# Designing a minibinder for a mycobacterial sulfate transporter

The binder covers a patch made of a short helix, the end of a strand and nearby loops, where hydrophobic side chains lie beside acidic ones. This surface belongs to a sulfate transporter from Mycobacterium, and the sequence shown may be just one domain of it.

Target: MSATIARPASNLTPRYRTTAIDCGAAHIRAHCRHLAIVVTIEGTIDAGNIDRVTDYIRQCSLVKNAVVLDLSGVTSFDPSAISMLYVLDDSCRAAGVEWALVPSLHVLDVLGSTGHETVFPLTHSAREALHNFADMISRRRELLLPLIKKTA

Starting binder, 68 residues: SEEEDERELERILRRLRRAHRRARSEEAKRQVRRRAFLAFAYFERRRGGRAPARLRRLFQALQSQARA

A model of the two together, with the target as the first chain:
């Protein structure tokens, strides 16, 4: 007897609207925006949860849109977790998409103390990151328009 | 919260002030000042306004040690 009755209503697109999971002491949310996926992490990223957190953000980076990694709510960030940022950077580069990192004060401090403060594309907020992505798109169009409309 | 960010910035600035005193080269001292500037600027950017006077004075004292 087939017992297939119904699929969960939210199962179709939970990753592209708002999803939330816990990875130990980290709470992770992903929210699909027009220009990007915003992945927000709060709490602690350490050796105990780094593998699960990294896997989650890598899956988010498989979307063809840009990625905002918002760590502004991270209060504890082990230096070994910098590997997560390299994984995301590599994934975005391979996919040809942009990404931005929003640090907390603590994450910014860890990056500075380990010599990584200029390695990643830092921004001050998810809103600023999204604005910058929109500006990049607009600048590319402006550069192309003079070449296309040579009789204007 | 605002209070948590203020406590975190104060902790960072005091630690960087100690690191500046212990630094053995001008390059290391400059790196410490740059880190302090980035943390302070980041704090004010997110707040949308000036840091409390006590934190601004702590930051300014750290920056002025480089000119002494």
């Amino acid at each position: 007897m087939s017992a297939t009755i119904a699929r969960p209503a939210s199962n179709l697109t939970p990753r592209y609207r708002t999803t939330a999971i816990d990875c130990g002491a980290a709470h992770i949310r992903a929210h699909c925006r027009h220009l990007a996926i915003v992945v927000t992490i709060e709490g602690t990223i350490d050796a105990g949860n780094i593998d699960r957190v990294t896997d989650y953000i890598r899956q988010c980076s498989l979307v063809k849109n840009a990625v905002v990694l918002d760590l502004s709510g991270v209060t504890s960030f082990d230096p070994s977790a910098i590997s997560m940022l390299y994984v995301l950077d590599d994934s975005c580069r391979a996919a040809g998409v942009e990404w931005a990192l929003v640090p907390s004060l603590h994450v910014l401090d860890v990056l500075g103390s380990t010599g990584h403060e200029t390695v990643f594309p830092l921004t001050h907020s998810a809103r600023e990151a999204l604005h910058n992505f929109a500006d990049m798109i607009s600048r590319r169009r402006e550069l192309l328009l003079p070449l296309i409309k040579k009789t204007a | 919260s605002e209070e948590e960010d203020e406590r975190e910035l104060e902790r960072i600035l005091r630690r960087l002030r100690r690191a500046h005193r212990r630094a053995r080269s001008e390059e290391a001292k400059r790196q410490v000042r740059r880190r302090a500037f980035l943390a302070f600027a980041y704090f004010e950017r997110r707040r949308g306004g000036r840091a409390p006077a006590r934190l601004r004075r702590l930051f300014q004292a750290l920056q002025s040690q480089a000119r002494a």

The binder meets the target with its first two helices. All structures and binding outcomes here are a computational model's plausible guesses, and none has been measured. Each round makes one or two substitutions in the running best, which is initially the starting binder. Target residues are always identified as such; all others belong to the binder.

## The rim beside target H124

Q: Where does R45F stand relative to the running best in predicted binding?

A: Behind it. R45, on helix 2, rests against target H124 and forms a salt bridge with target E128. Phenylalanine cannot pair with an acid, which may be why the variant has no reliable docked position.

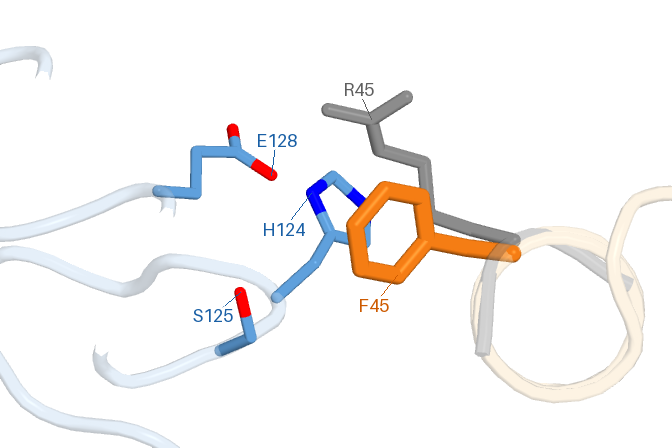
R45F laid onto the earlier design's pose, with the old side chain gray, the new one orange and target H124, S125 and E128 blue. Here and below, any dashes link polar atoms that lie close in one sampled model; the description keeps to bonds found in a majority of the models.

Q: Is predicted binding lost with L9V and R45Q together?

A: Yes, it declines. L9, on helix 1, only grazes target L105, and valine has less reach, while glutamine removes the charge that R45 offers target E128. The binder's placement becomes uncertain, and either substitution could be responsible.

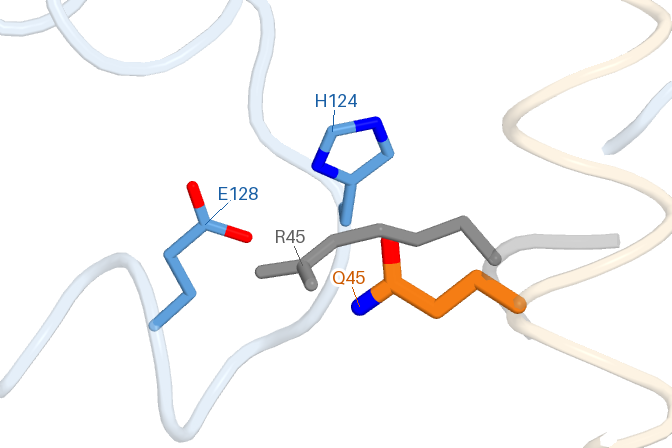
R45Q beside target H124 and E128.

Q: How would you characterise the binding outcome of R46E?

A: Binding is predicted to be impaired. R46, on helix 2, lightly brushes target S72, V102 and H124, too little contact to explain why the variant docks unreliably. Reversing the charge near an acidic surface may be the cause.

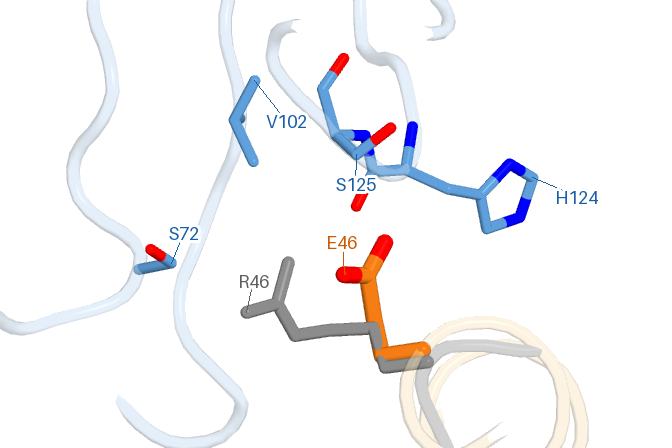
R46E overlaid on the earlier pose, with target S72, V102, H124 and S125.

## The helix face at target L105 and D109

Q: What happens to predicted affinity when I12L is introduced?

A: It rises sharply, and the variant becomes the running best. Like isoleucine, leucine at this helix 1 position lies against target L105 and D109. Nearby, E8 gains hydrogen bonds to the backbone of target L105 and H106, and L9 now packs against target L105. Leucine branches farther from the backbone and suits helices better, so it may seat helix 1 more snugly. R45 loses its salt bridge to target E128, which suggests that this pairing is dispensable.

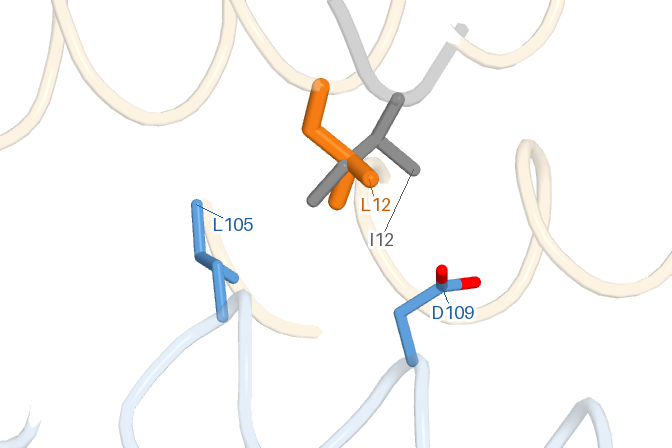
I12L with target L105 and D109.

## The patch around target L108

Q: In the model, do R35K and Y42F together tighten or loosen the complex?

A: They loosen it greatly, leaving no dependable pose. On helix 2, R35 forms a salt bridge with target D109 and touches target S113. Y42, farther along, hydrogen-bonds to the backbone of target P103 and T123. Lysine keeps the charge but lacks arginine's broad tip, and phenylalanine lacks the hydroxyl. This round cannot separate their effects.

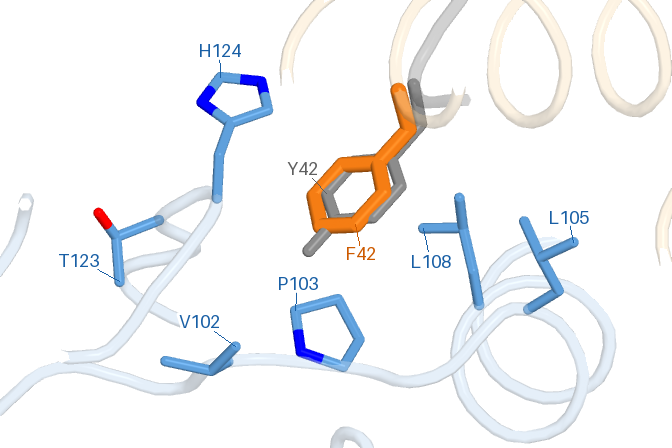
Y42F among target V102, P103, L105, L108, T123 and H124.

Q: Where does Y42N stand against the running best in modelled binding?

A: Far behind. The Y42 ring nestles among target P103, L105, L108 and H124. Small, polar asparagine probably cannot cover this largely hydrophobic patch, and no clear binding mode emerges.

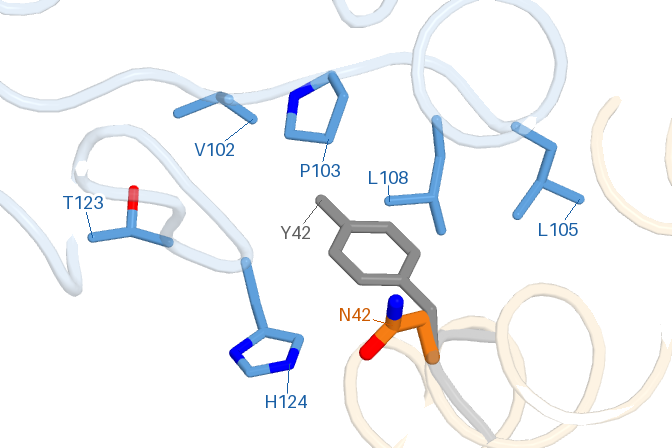
Y42N overlaid on the earlier pose, near target P103, L105, L108 and H124.

Q: Is binding lost with Y42R?

A: Yes, predicted binding declines steeply, and the docking is uncertain. Arginine has ample length, but a flexible, charged chain is probably a poor replacement for a flat ring against the target's proline and leucines.

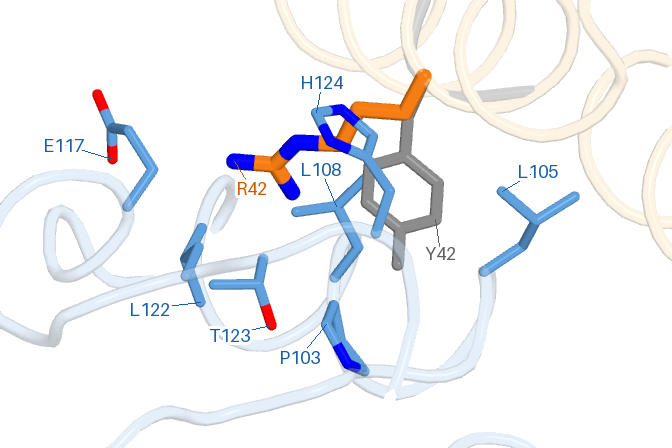
Y42R overlaid on the earlier pose, near target P103, L108, E117 and H124.

Q: How would you describe the computed outcome of L38P?

A: Severely impaired binding. L38 sits within helix 2 and leans on target L108 and E117. Proline cannot donate a backbone hydrogen bond, so it may distort the helix as well as give up that packing. The model cannot place the variant with confidence.

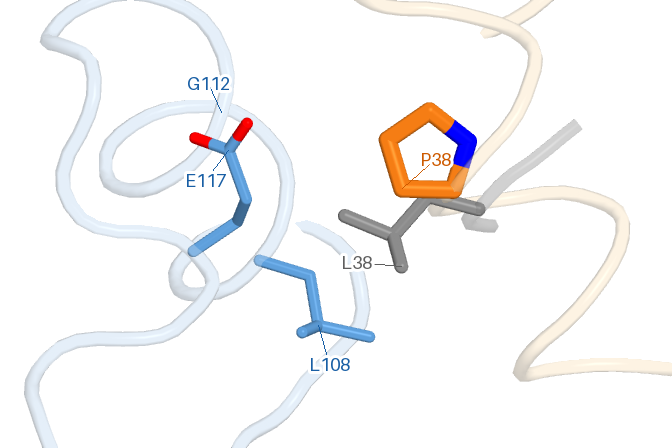
L38P with target L108, G112 and E117.

## Along the target helix toward target E117

Q: What happens to expected affinity with L12A?

A: It falls a long way, and no convincing complex forms in the model. Alanine suits a helix, but its methyl group probably cannot reach target L105 and D109 as L12 does. Favoring a helix thus seems insufficient here without bulk.

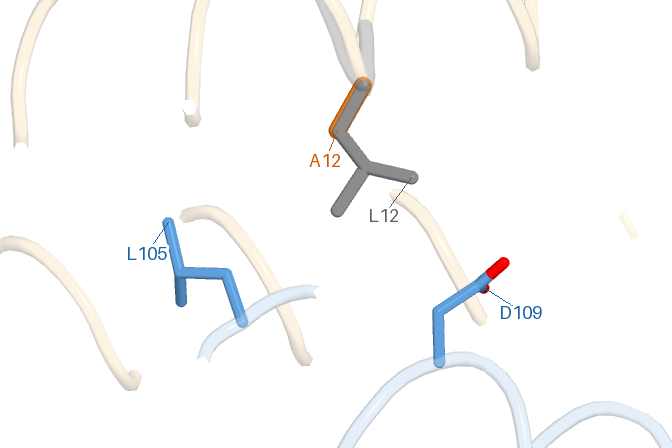
L12A overlaid on the earlier pose, with target L105 and D109.

Q: Do E8D and R34E together tighten or loosen the modelled complex?

A: They loosen it greatly, and its arrangement becomes unclear. E8 hydrogen-bonds to the backbone of target L105 and H106, which the shorter aspartate may not reach. R34, on helix 2, forms a salt bridge with target E117, which glutamate would tend to repel. Neither substitution is tested alone, so the cause remains open.

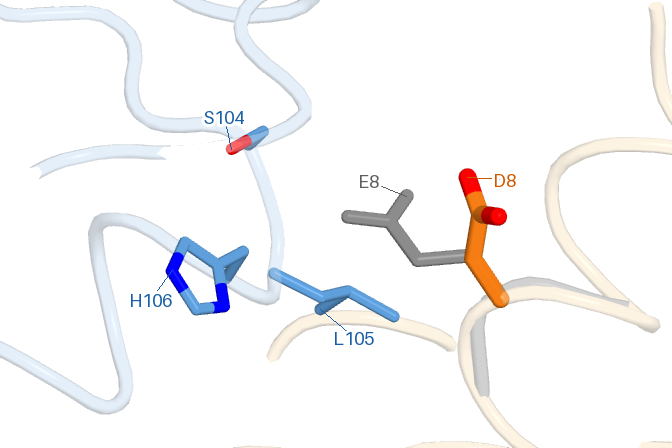
E8D overlaid on the earlier pose, with target S104, L105 and H106.

Q: Where does L38Y stand relative to the running best in predicted binding?

A: Far behind, with no trustworthy placement. Tyrosine may be too bulky for the space leucine occupies against target L108 and E117. Taken with L38P, this suggests a need for a medium-sized side chain on a regular helix.

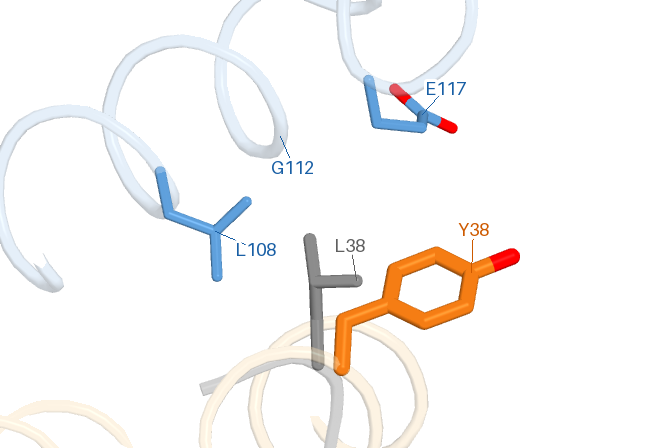
L38Y with target L108, G112 and E117.

## Around the target's leucines

Q: Is binding lost with Y42F alone?

A: No, it is predicted to improve, and Y42F joins I12L in the running best. Phenylalanine gives up the hydrogen bonds to the target backbone but packs against target P103, L105, L108, T123 and H124. The ring appears to matter more than the hydroxyl. This also implicates R35K, alone or in combination, in the earlier paired loss.

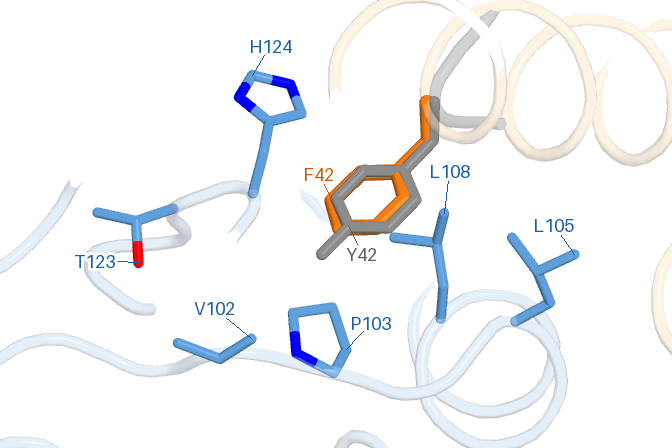
Y42F surrounded by target V102, P103, L105, L108, T123 and H124.

Q: How would you characterise the predicted outcome of A39G?

A: Improved binding, so it is carried forward. Alanine and glycine at this helix 2 position both just skim target L105 and L108, and E8 loses its hydrogen bond to the backbone of target H106. The contacts do not explain the gain.

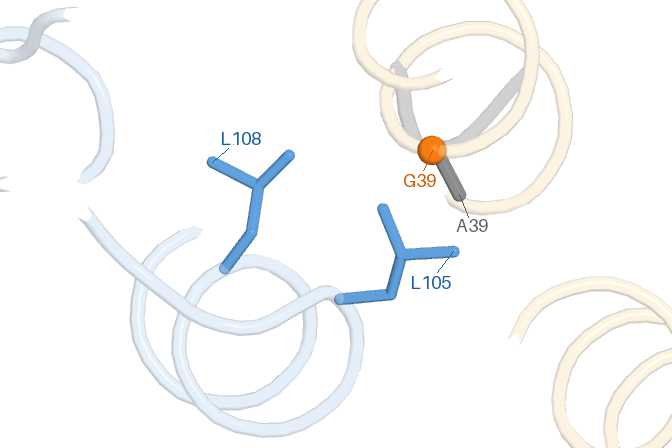
A39G with target L105 and L108.

Q: What happens to affinity when L12R is introduced?

A: Computed affinity falls steeply, and the binder finds no settled position. In the running best, L12 lies against target D109. Arginine could in principle pair with that acid, but it may be too long and polar to fit beside target L105.

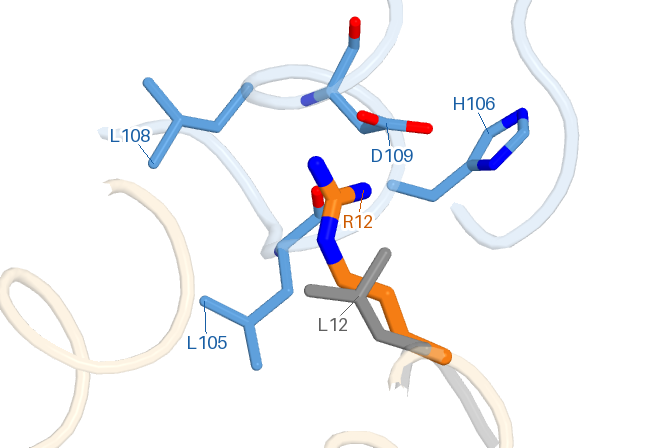
L12R overlaid on the earlier pose, with target L105, H106, L108 and D109.

Q: In the model, does F42L tighten or loosen the complex?

A: It loosens it greatly, leaving the pose in doubt. Leucine is hydrophobic too, but it probably cannot span the surface from target L105 to target H124 as the ring does. Together with the asparagine and arginine rounds, this points to a preference for an aromatic shape.

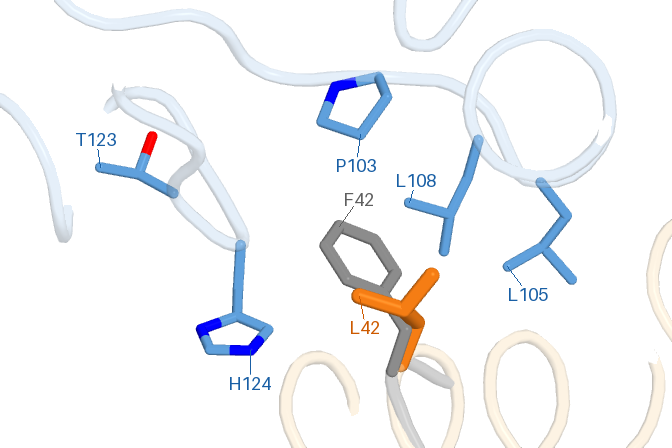
F42L overlaid on the earlier pose, with target P103, L105, L108, T123 and H124.

## The periphery near target S72

Q: Where does the variant with E4R and Q31N stand in predicted binding?

A: Ahead of the running best, so both substitutions are kept. E4, near the start of helix 1, has no steady contact with the target, whereas R4 just reaches target S72. Position 31, on helix 2, has no lasting contact before or after. Added positive charge may suit the acidic surface, but neither substitution can be credited alone.

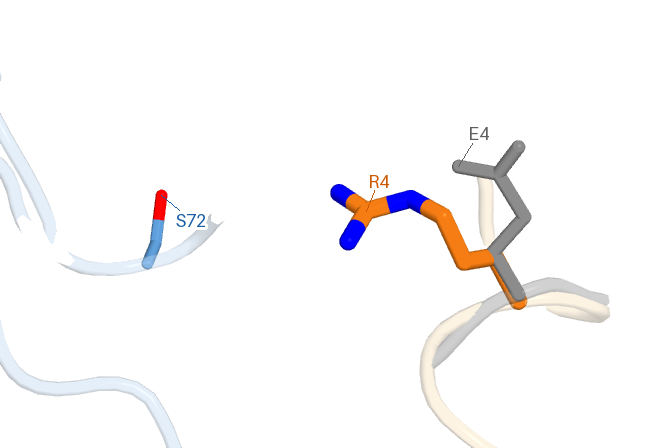
E4R with target S72.

## The whole interface

The overall best design carries E4R, I12L, Q31N, A39G and Y42F. It is predicted to bind far better than the starting binder, and its interface is modelled with confidence.

Final binder: SEERDERELERLLRRLRRAHRRARSEEAKRNVRRRAFLGFAFFERRRGGRAPARLRRLFQALQSQARA

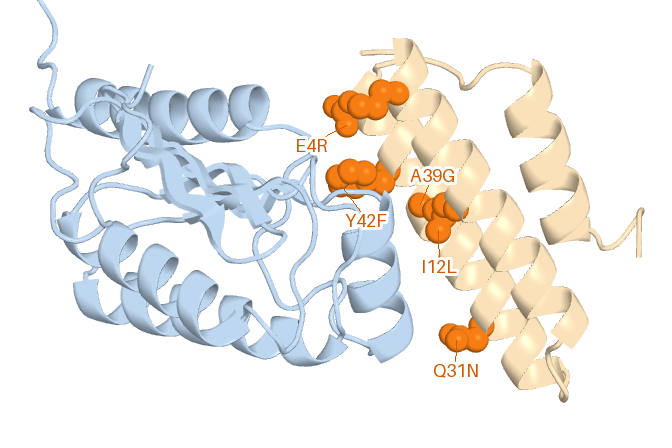
The final complex, with the target pale blue, the binder pale orange and the side chains that differ from the start as orange spheres.

## What this target wants from a binder

The predictions favor a closely fitted hydrophobic center. Position 42 needs an aromatic ring over target P103, L105 and L108, with phenylalanine preferred to tyrosine. Leucine does best among the residues tried at positions 12 and 38, and glycine is preferred to alanine at 39. L9 and F43 add packing against target L105.

Around this center, the favored designs keep arginines facing acids: R15 and R35 pair with target D109, and R34 with target E117. E8 reaches the backbone of target L105, while R45 and R46 rest against target H124. The individual importance of E8, R15, R34 and R35 is less certain, since none is changed alone.

The predictions argue against a non-aromatic residue at 42, a tiny or positively charged one at 12, and proline or a bulky ring at 38. They also disfavor trading the rim arginines for neutral or acidic side chains.